Substitutions in an antibody Fv modelled against a bacterial DUF1844 protein

The target is a bacterial DUF1844 domain-containing protein, possibly just one domain of it: MSQEKATFIHLIVSMAEAAYVNLGVVEDPFTKKKAKDLKQAKYTIDMLEVLKEKTKGNLNKEEEELFDEVLYDLRVRYLEESKQSG

The starting binder is an antibody Fv of 226 residues: VH: QVQLQQSGDDLVKPGASVKLSCKASGYTLFYSSLDWIKQRPGQGLEWIGRILPFIGLAYYNEIFKGKATLTVDISSSTAYIQLSSLSSEDSAVYFCARFIARYRSLIYWGQGTSVTVSS VL: DIQMTQSPASLSASVGETVTITCRTSGDTEGRLAWYQQKQGKSPQLLVYNADNLADGVPSRFSGSGSVTQYTLKISSLQPEDFGNYYCQHSEGYIITFGGGTKVEIK

Modelled complex:
């Protein structure tokens, strides 16, 4: 019942979820279906990369570790899904 | 201090299933990937798969698809591997290990759980 | 799929000797290669990441080198606690592949 506090972790996860949905590997939470939009996925990943650069030097250890993990996996997944698009 | 504490060794019958646990402490499981690795007696290391707790996705080595299922319970800080349709080839030590993307490496390892499949 | 060949499969050495373990790959790994030590009955421990970076807490007698398709782990001045198995590891996308291992035994 307590109201959840907005955190930088929340921001990273929310953007990552949007990217995974657009990669077609996670269901859209409203439609309950998987669909690819690789242009939007790349845009969201590019936005995360900009965000990481703009926050450089201002992240705590956990924020930085999660950001590294998120970007690494999103980049890998984007490449895999791009090879499959035809 | 990061620790991965794995469940105790199991003796199981062919055809059964087993669920092994890996409890994380000293860090928040949600933020980091966790991998599972198999090692048969006297053999090398074989990567099973990776789970990403923050999104709930699991990736598998092709040869373990249908054999292994990776899950997490964030509230208990515990990751699981379920092994199905056990045969003698599944007799091995199973490790969990924390993958850290910056290093592209498995930095922290659990102590391993030995599974023995015998009739 | 990148195949990995680790050599030698085993070696015997005395305390104080320098030993070298090689990992060859079937394709360019772009430096994404790690080395692990596993003592008998224990879990593996990271020694080297990204080909030539020493992991925290690892003694400086360990060093990694190499590029493209050939990578080397060097153990200078071998100590009693260094006997055990060594594995190279490559990461391609989310897939992790280990080398076949090298057993280092006391002579």
């Amino acid at each position: 019942m307590s109201q959840e506090k907005a955190t930088f972790i929340h921001l990273i996860v929310s953007m990552a979820e949007a990217a995974y949905v657009n990669l077609g590997v996670v269901e859209d939470p409203f439609t309950k279906k998987k669909a690819k939009d690789l242009k939007q996925a790349k845009y969201t990943i590019d936005m995360l990369e900009v965000l990481k650069e703009k926050t450089k030097g201002n992240l705590n250890k956990e924020e930085e570790e999660l950001f590294d993990e998120v970007l690494y996996d999103l980049r890998v997944r984007y490449l895999e899904e791009s090879k499959q698009s035809g | 201090q990061v620790q991965l504490q794995q469940s105790g060794d199991d003796l199981v019958k062919p055809g059964a299933s087993v669920k092994l646990s890996c409890k994380a402490s000293g860090y928040t499981l949600f933020y980091s990937s966790l991998d599972w690795i198999k090692q048969r007696p006297g053999q090398g290391l074989e990567w099973i798969g990776r789970i990403l707790p923050f999104i709930g996705l699991a990736y598998y080595n092709e040869i373990f698809k249908g054999k292994a299922t990776l899950t997490v319970d964030i509230s208990s800080s515990t990751a699981y591997i379920q092994l199905s349709s056990l045969s003698s080839e599944d007799s091995a030590v199973y490790f969990c290990a924390r993958f850290i993307a910056r290093y592209r490496s498995l930095i922290y390892w659990g102590q391993g759980t030995s599974v023995t499949v015998s009739s | 799929d990148i195949q990995m060949t680790q050599s030698p499969a085993s070696l015997s050495a005395s305390v104080g000797e320098t030993v070298t373990i090689t990992c060859r790959t079937s394709g360019d790994t772009e430096g994404r290669l790690a080395w692990y030590q596993q003592k008998q009955g224990k879990s593996p421990q990271l020694l080297v990441y990204n080909a030539d970076n020493l992991a925290d807490g690892v003694p400086s007698r360990f060093s990694g080198s190499g590029s493209v398709t050939q990578y080397t782990l060097k153990i200078s001045s071998l100590q009693p606690e260094d006997f055990g198995n060594y594995y190279c590891q490559h990461s391609e996308g989310y897939i992790i592949t280990f080398g076949g291992g090298t057993k280092v035994e006391i002579k």

The site is mostly helical. One part runs from Glu62 to Glu80, where many acidic residues surround Leu66, Val70, Tyr72, Val76 and Arg77. The other comprises Ile9, Val13, Glu17 and Tyr20, plus Val25 and Val26 in a loop. Binder residues carry H: for the heavy chain or L: for the light chain, and unprefixed residues belong to the target. Numbering is sequential along each chain and follows no antibody scheme.

Every structure and outcome here comes from computation, with no assay behind it. Each variant is compared with the parent sequence, meaning the best design up to that point.

The first variant changes H:threonine 28 to asparagine in CDR-H1, where the threonine only grazes Glu62. Predicted binding resembles that of the parent sequence, which stays in place. Asparagine makes the same marginal contact, so one small polar residue seems as good as the other here. The salt bridges from H:Arg102 to Glu64 and Asp68 also drop out of this model, without an evident cost.

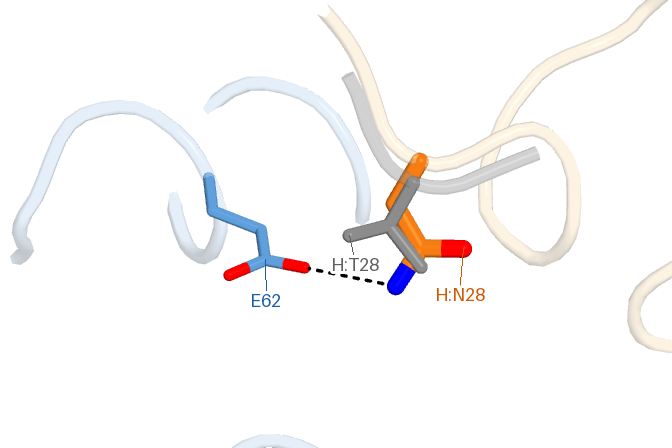
H:threonine 28 to asparagine beside Glu62, with the old side chain in gray, the new one in orange and the target's residues in blue. Only one of the repeated predictions is pictured each time, with dashes for its possible hydrogen bonds; the discussion ignores those that don't recur across predictions.

In CDR-H2, the next substitution is H:leucine 57 to valine. The leucine rests against Tyr20 and Val26. Computed affinity turns out essentially unchanged, and leucine is kept. Valine contacts Val25 instead, while the backbone of L:Gly93 loses its hydrogen bond to Tyr72. The target's loop probably offers a short aliphatic side chain more than one place to settle.

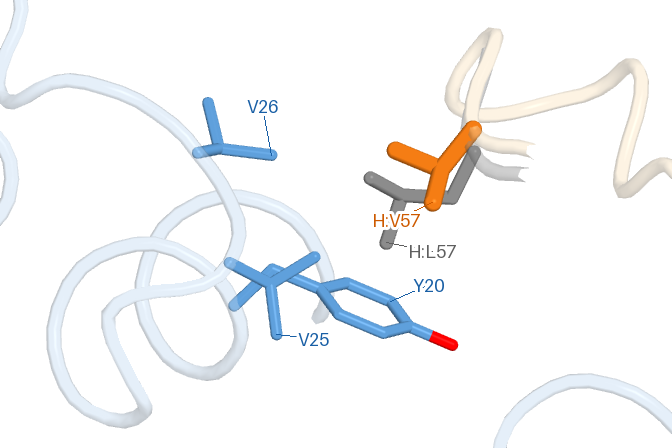
H:leucine 57 to valine with Tyr20, Val25 and Val26.

Two positions along comes H:tyrosine 59 to isoleucine. This tyrosine hydrogen bonds to Asp73 and lies against both Asp73 and Arg77. The predicted affinity is compromised, so the substitution is dropped. Isoleucine retains only the Arg77 contact, and a new contact between L:Tyr94 and Val76 does not make up the difference. The likely reason is that tyrosine supplies both the reach and the hydroxyl needed to engage the Asp73 carboxylate.

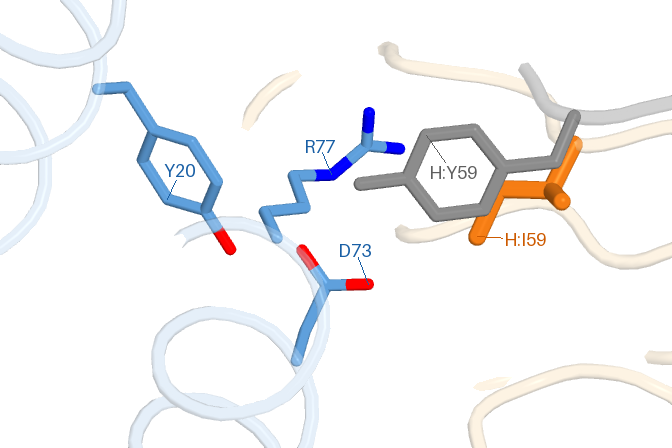
H:tyrosine 59 to isoleucine with Tyr20, Asp73 and Arg77.

One variant combines H:serine 33 to leucine, H:phenylalanine 54 to leucine and H:arginine 102 to tryptophan. In the parent sequence, the serine hydrogen bonds to Glu69, the phenylalanine sits against Tyr20, Leu66 and Val70, and the arginine pairs with Glu64 and Asp68. Modelled binding trails far behind that of the parent sequence, and none of the three is kept. The Fv can no longer be placed reliably on the target. With a hydrogen bond donor, an aromatic ring and a positive charge removed together, this result cannot be pinned on any one substitution.

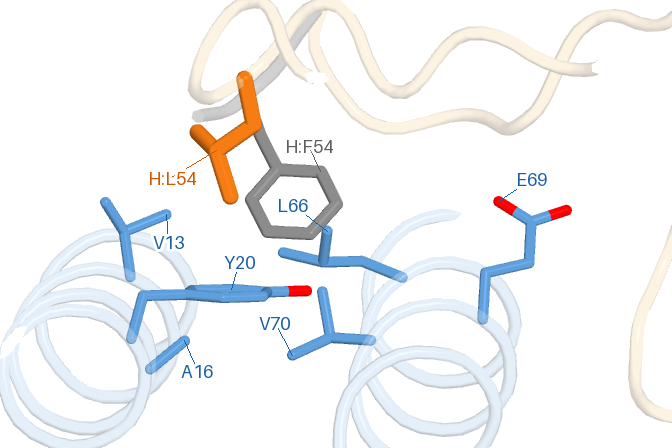
H:phenylalanine 54 to leucine, one of the three substitutions, with Val13, Ala16, Tyr20, Leu66, Glu69 and Val70.

Next is H:serine 33 to tyrosine on its own, replacing the small CDR-H1 residue that hydrogen bonds to Glu69. Predicted affinity turns out much lower, and serine stays. Again there is no trustworthy bound structure from which to read contacts. Tyrosine still has a hydroxyl but carries it on a large ring, so I suspect there is too little room this close to the target helix.

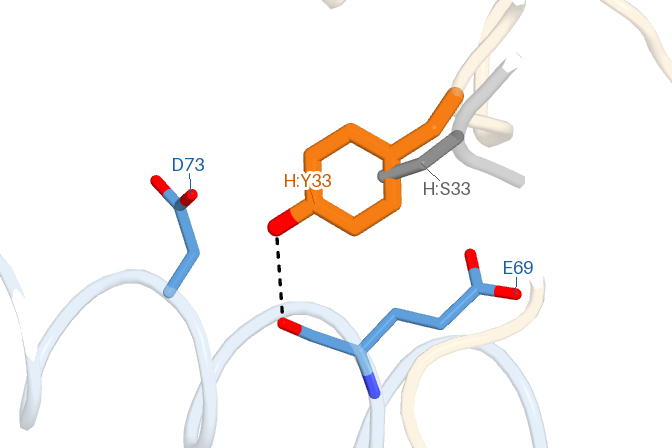
H:serine 33 to tyrosine with Glu69 and Asp73.

Changing H:serine 33 to aspartate puts a short acid in place of that same Glu69 partner. Affinity is predicted to be severely compromised, and this variant is discarded too. Its binding position is likewise uncertain. Aspartate is much smaller than tyrosine, so charge is a more plausible problem here: its carboxylate would face that of Glu69 and be repelled.

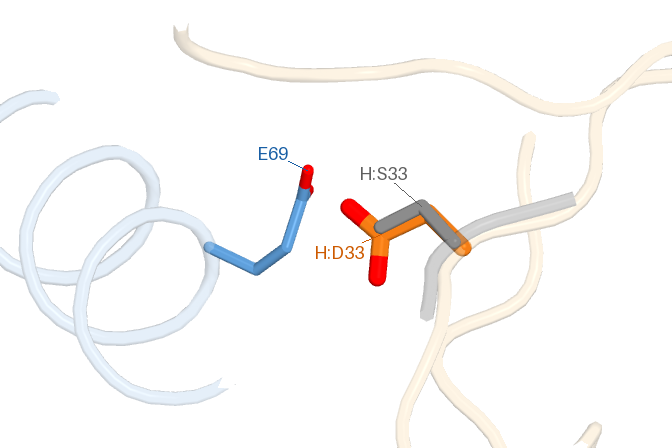
H:serine 33 to aspartate beside Glu69.

On the light chain, L:serine 91 to lysine alters a CDR-L3 residue that hydrogen bonds to Tyr72. Computed binding is comparable to that of the parent sequence, which is retained. Lysine preserves the hydrogen bond and also lies against the tyrosine. The position apparently has room for a longer side chain, but neither the added contact nor the positive charge brings a clear benefit.

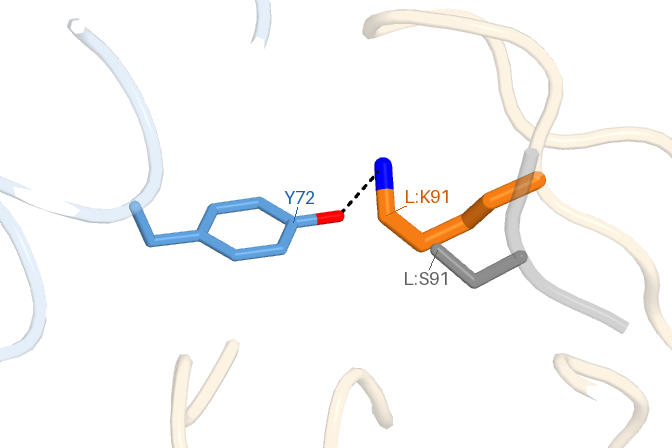
L:serine 91 to lysine beside Tyr72.

Back in CDR-H1, H:tyrosine 31 to valine replaces a ring that touches Ile9, Glu62 and Leu66. Predicted affinity turns out higher, and this variant becomes the parent sequence. Valine gives up Ile9 but contacts Glu62, Glu65 and Leu66. Around it, H:Thr28 settles against Glu62 and H:Ser32 gains a hydrogen bond to Glu65. Farther away, L:Tyr94 picks up Val76 and H:Ile55 loses Val26. My reading is that the smaller side chain lets the loop sit closer to the helix while still covering the hydrophobic Leu66.

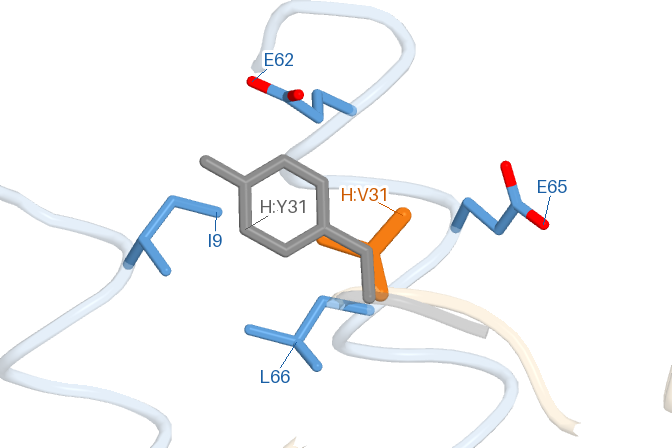
H:tyrosine 31 to valine with Ile9, Glu62, Glu65 and Leu66.

With H:Val31 in place, H:phenylalanine 54 to leucine is now made alone. The phenylalanine spans Tyr20, Leu66 and Val70. Modelled affinity is badly compromised, so the ring stays. Leucine loses all three partners and touches only Val13. CDR-H1 also loosens, as H:Thr28 comes away from Glu62 and both H:Val31 and H:Ser32 let go of Glu65. Being hydrophobic is evidently not enough. The broad, flat ring probably fills the space between the two parts of the site and helps seat the neighboring loop.

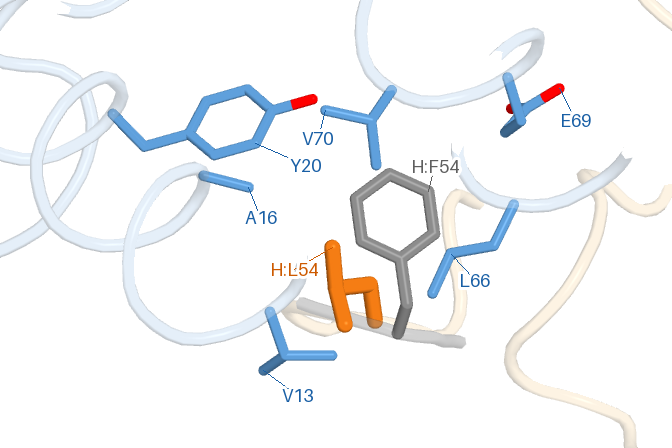
H:phenylalanine 54 to leucine as a single substitution, with Val13, Ala16, Tyr20, Leu66, Glu69 and Val70.

In CDR-H3, H:arginine 102 to glycine removes a side chain that forms a salt bridge with Asp68 in the current parent sequence. Predicted binding falls short of the parent's, and arginine is retained. Glycine makes no consistent contact with the target. Losing the charge pair is an obvious explanation, but that bridge also vanished in the H:Asn28 variant without a penalty. The extra backbone freedom of glycine may therefore contribute as well.

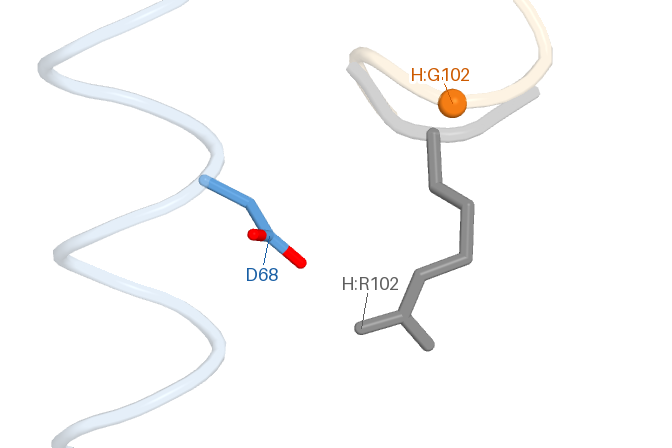
H:arginine 102 to glycine beside Asp68.

The neighboring substitution is H:tyrosine 103 to glutamate, at a residue with no lasting target contact. Computed affinity comes out higher, and the glutamate joins H:Val31 in the parent sequence. It makes no lasting contact either, and H:Val31 and H:Ser32 actually lose their interactions with Glu65. The contacts do not explain this gain. An indirect effect on the shape of CDR-H3 is possible, but that is a guess.

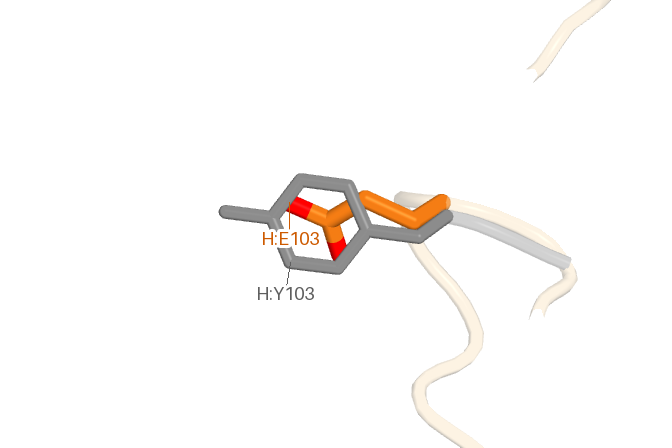
H:tyrosine 103 to glutamate, with no target residue near enough to be drawn.

In CDR-H2, H:leucine 52 to asparagine offers an amide where the leucine rests against Asp73. Predicted affinity suffers, and leucine stays. Asparagine does hydrogen bond to Asp73, H:Tyr59 gains a hydrogen bond to Arg77, and H:Val31 and H:Phe54 add contacts with Glu62 and Glu69, respectively. H:Ser33, however, loses its hydrogen bond to Glu69. Polar groups must shed water to pair up, so the new bonds may be worth less than the snug fit of leucine.

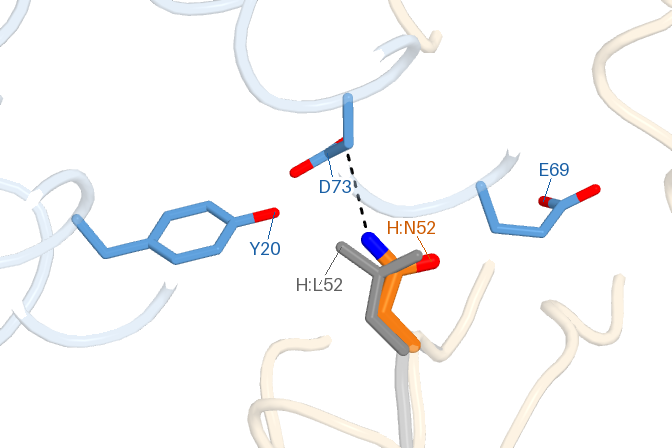
H:leucine 52 to asparagine with Tyr20, Glu69 and Asp73.

H:threonine 28 to asparagine returns in a different setting, since the threonine now both touches Glu62 and hydrogen bonds to it. Modelled binding again resembles that of the parent sequence, so threonine remains. Asparagine keeps the contact without the hydrogen bond, which suggests that this bond contributes little.

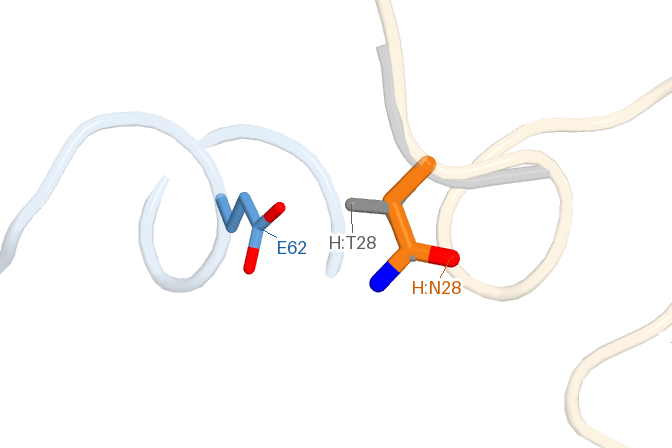
H:threonine 28 to asparagine in the updated parent sequence, beside Glu62.

Another variant combines H:serine 33 to aspartate, H:leucine 57 to arginine and H:alanine 101 to valine. The serine bonds to Glu69, the leucine touches Tyr20 and Val26, and the alanine lies against Glu69 and Tyr72. Predicted affinity turns out far lower, and all three are discarded. No reliable binding geometry emerges. H:Asp33 was already very damaging alone and could account for the result, so little can be concluded about the other two.

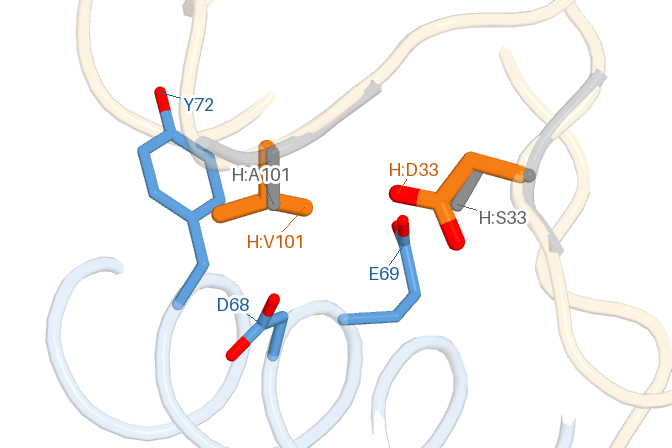
H:alanine 101 to valine and H:serine 33 to aspartate, laid onto the earlier design's pose, with Asp68, Glu69 and Tyr72.

The next combination is H:serine 33 to alanine, L:arginine 32 to glutamate and L:serine 91 to phenylalanine. Beforehand, H:Ser33 hydrogen bonds to Glu69, L:Arg32 has no stable target contact, and L:Ser91 now only brushes Tyr72. Predicted affinity is improved, and all three enter the parent sequence. H:Ala33 just grazes Glu69, L:Glu32 remains out of contact, and L:Phe91 scarcely meets Tyr72. These contacts do not account for the gain, and no substitution can be credited individually. The result does show that this design can do without the serine's hydrogen bond. Given the leucine, tyrosine and aspartate variants, what position 33 seems to need is a small, uncharged residue.

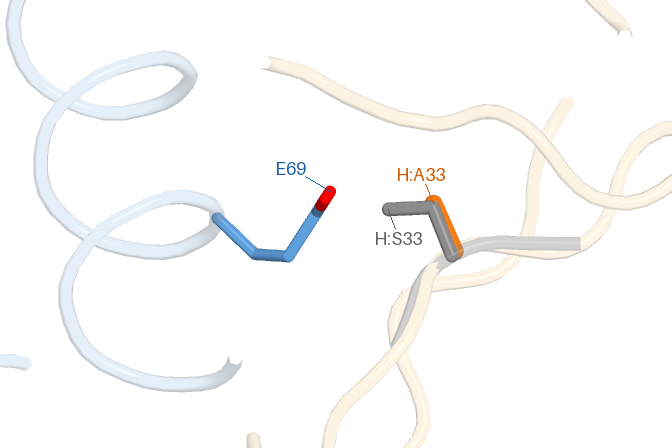
H:serine 33 to alanine, one of the three substitutions, beside Glu69.

On this background, H:leucine 52 to asparagine is repeated, with the leucine still lying against Asp73. Computed binding trails that of the parent sequence, and leucine is kept. Asparagine again hydrogen bonds to Asp73, and H:Phe54 again picks up Glu69. This time there is no H:Ser33 hydrogen bond to lose, which strengthens the inference that the fit of leucine itself is what matters.

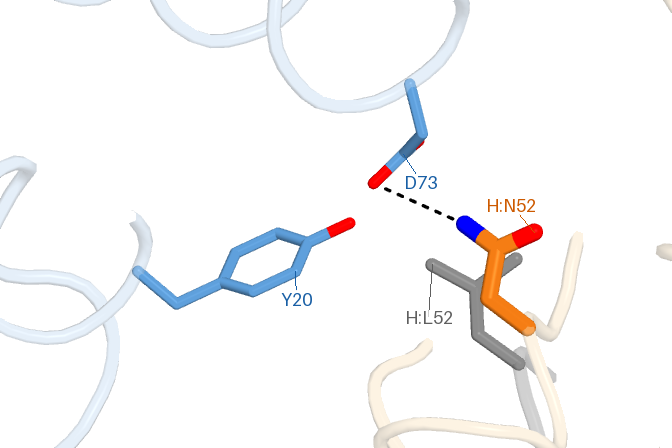
H:leucine 52 to asparagine on the H:Ala33 background, with Tyr20 and Asp73.

The best design overall carries H:Val31, H:Ala33, H:Glu103, L:Glu32 and L:Phe91. It is predicted to bind far better than the starting Fv, and its interface is modelled with confidence.

Its sequence is: VH: QVQLQQSGDDLVKPGASVKLSCKASGYTLFVSALDWIKQRPGQGLEWIGRILPFIGLAYYNEIFKGKATLTVDISSSTAYIQLSSLSSEDSAVYFCARFIARERSLIYWGQGTSVTVSS VL: DIQMTQSPASLSASVGETVTITCRTSGDTEGELAWYQQKQGKSPQLLVYNADNLADGVPSRFSGSGSVTQYTLKISSLQPEDFGNYYCQHFEGYIITFGGGTKVEIK

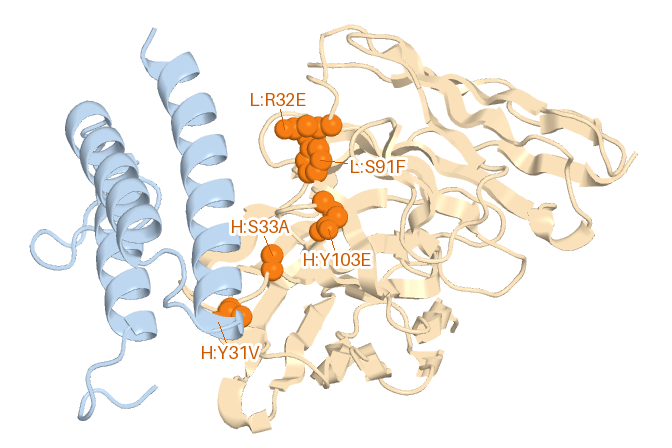
The whole final complex, with the target in pale blue, the binder in pale orange and the side chains that differ from the start as orange spheres.

For this target, the predictions favor an interface built around CDR-H2. That means an aromatic ring at H:Phe54 against Tyr20, Leu66 and Val70, an aliphatic side chain at H:Leu52 against Asp73, and H:Tyr59 reaching Asp73 and Arg77. In CDR-H1, they favor a compact hydrophobic residue at H:Val31 over Leu66 and a small, uncharged one at H:Ala33 next to Glu69. In CDR-H3, they favor keeping H:Arg102 opposite Asp68.

Other contacts in the final model were never varied alone, so their importance is less certain. H:Arg98 pairs with Glu65, and H:Phe99, H:Ala101 and H:Arg104 gather around Tyr72. H:Phe30 covers Ile9 and Val13, H:Ile55 meets Glu17 and Tyr20, and L:Tyr94 engages Arg77 and Glu80. Heavy positions 28 and 57 and light position 91 tolerate the single substitutions tried, while H:Glu103 helps in the models without touching the target.

The predictions argue against bulk or negative charge at heavy position 33, against swapping the rings of H:Phe54 or H:Tyr59 for aliphatic side chains, and against cutting H:Arg102 back to glycine. They also disfavor trading H:Leu52 for asparagine, even though doing so adds a hydrogen bond to this acidic surface.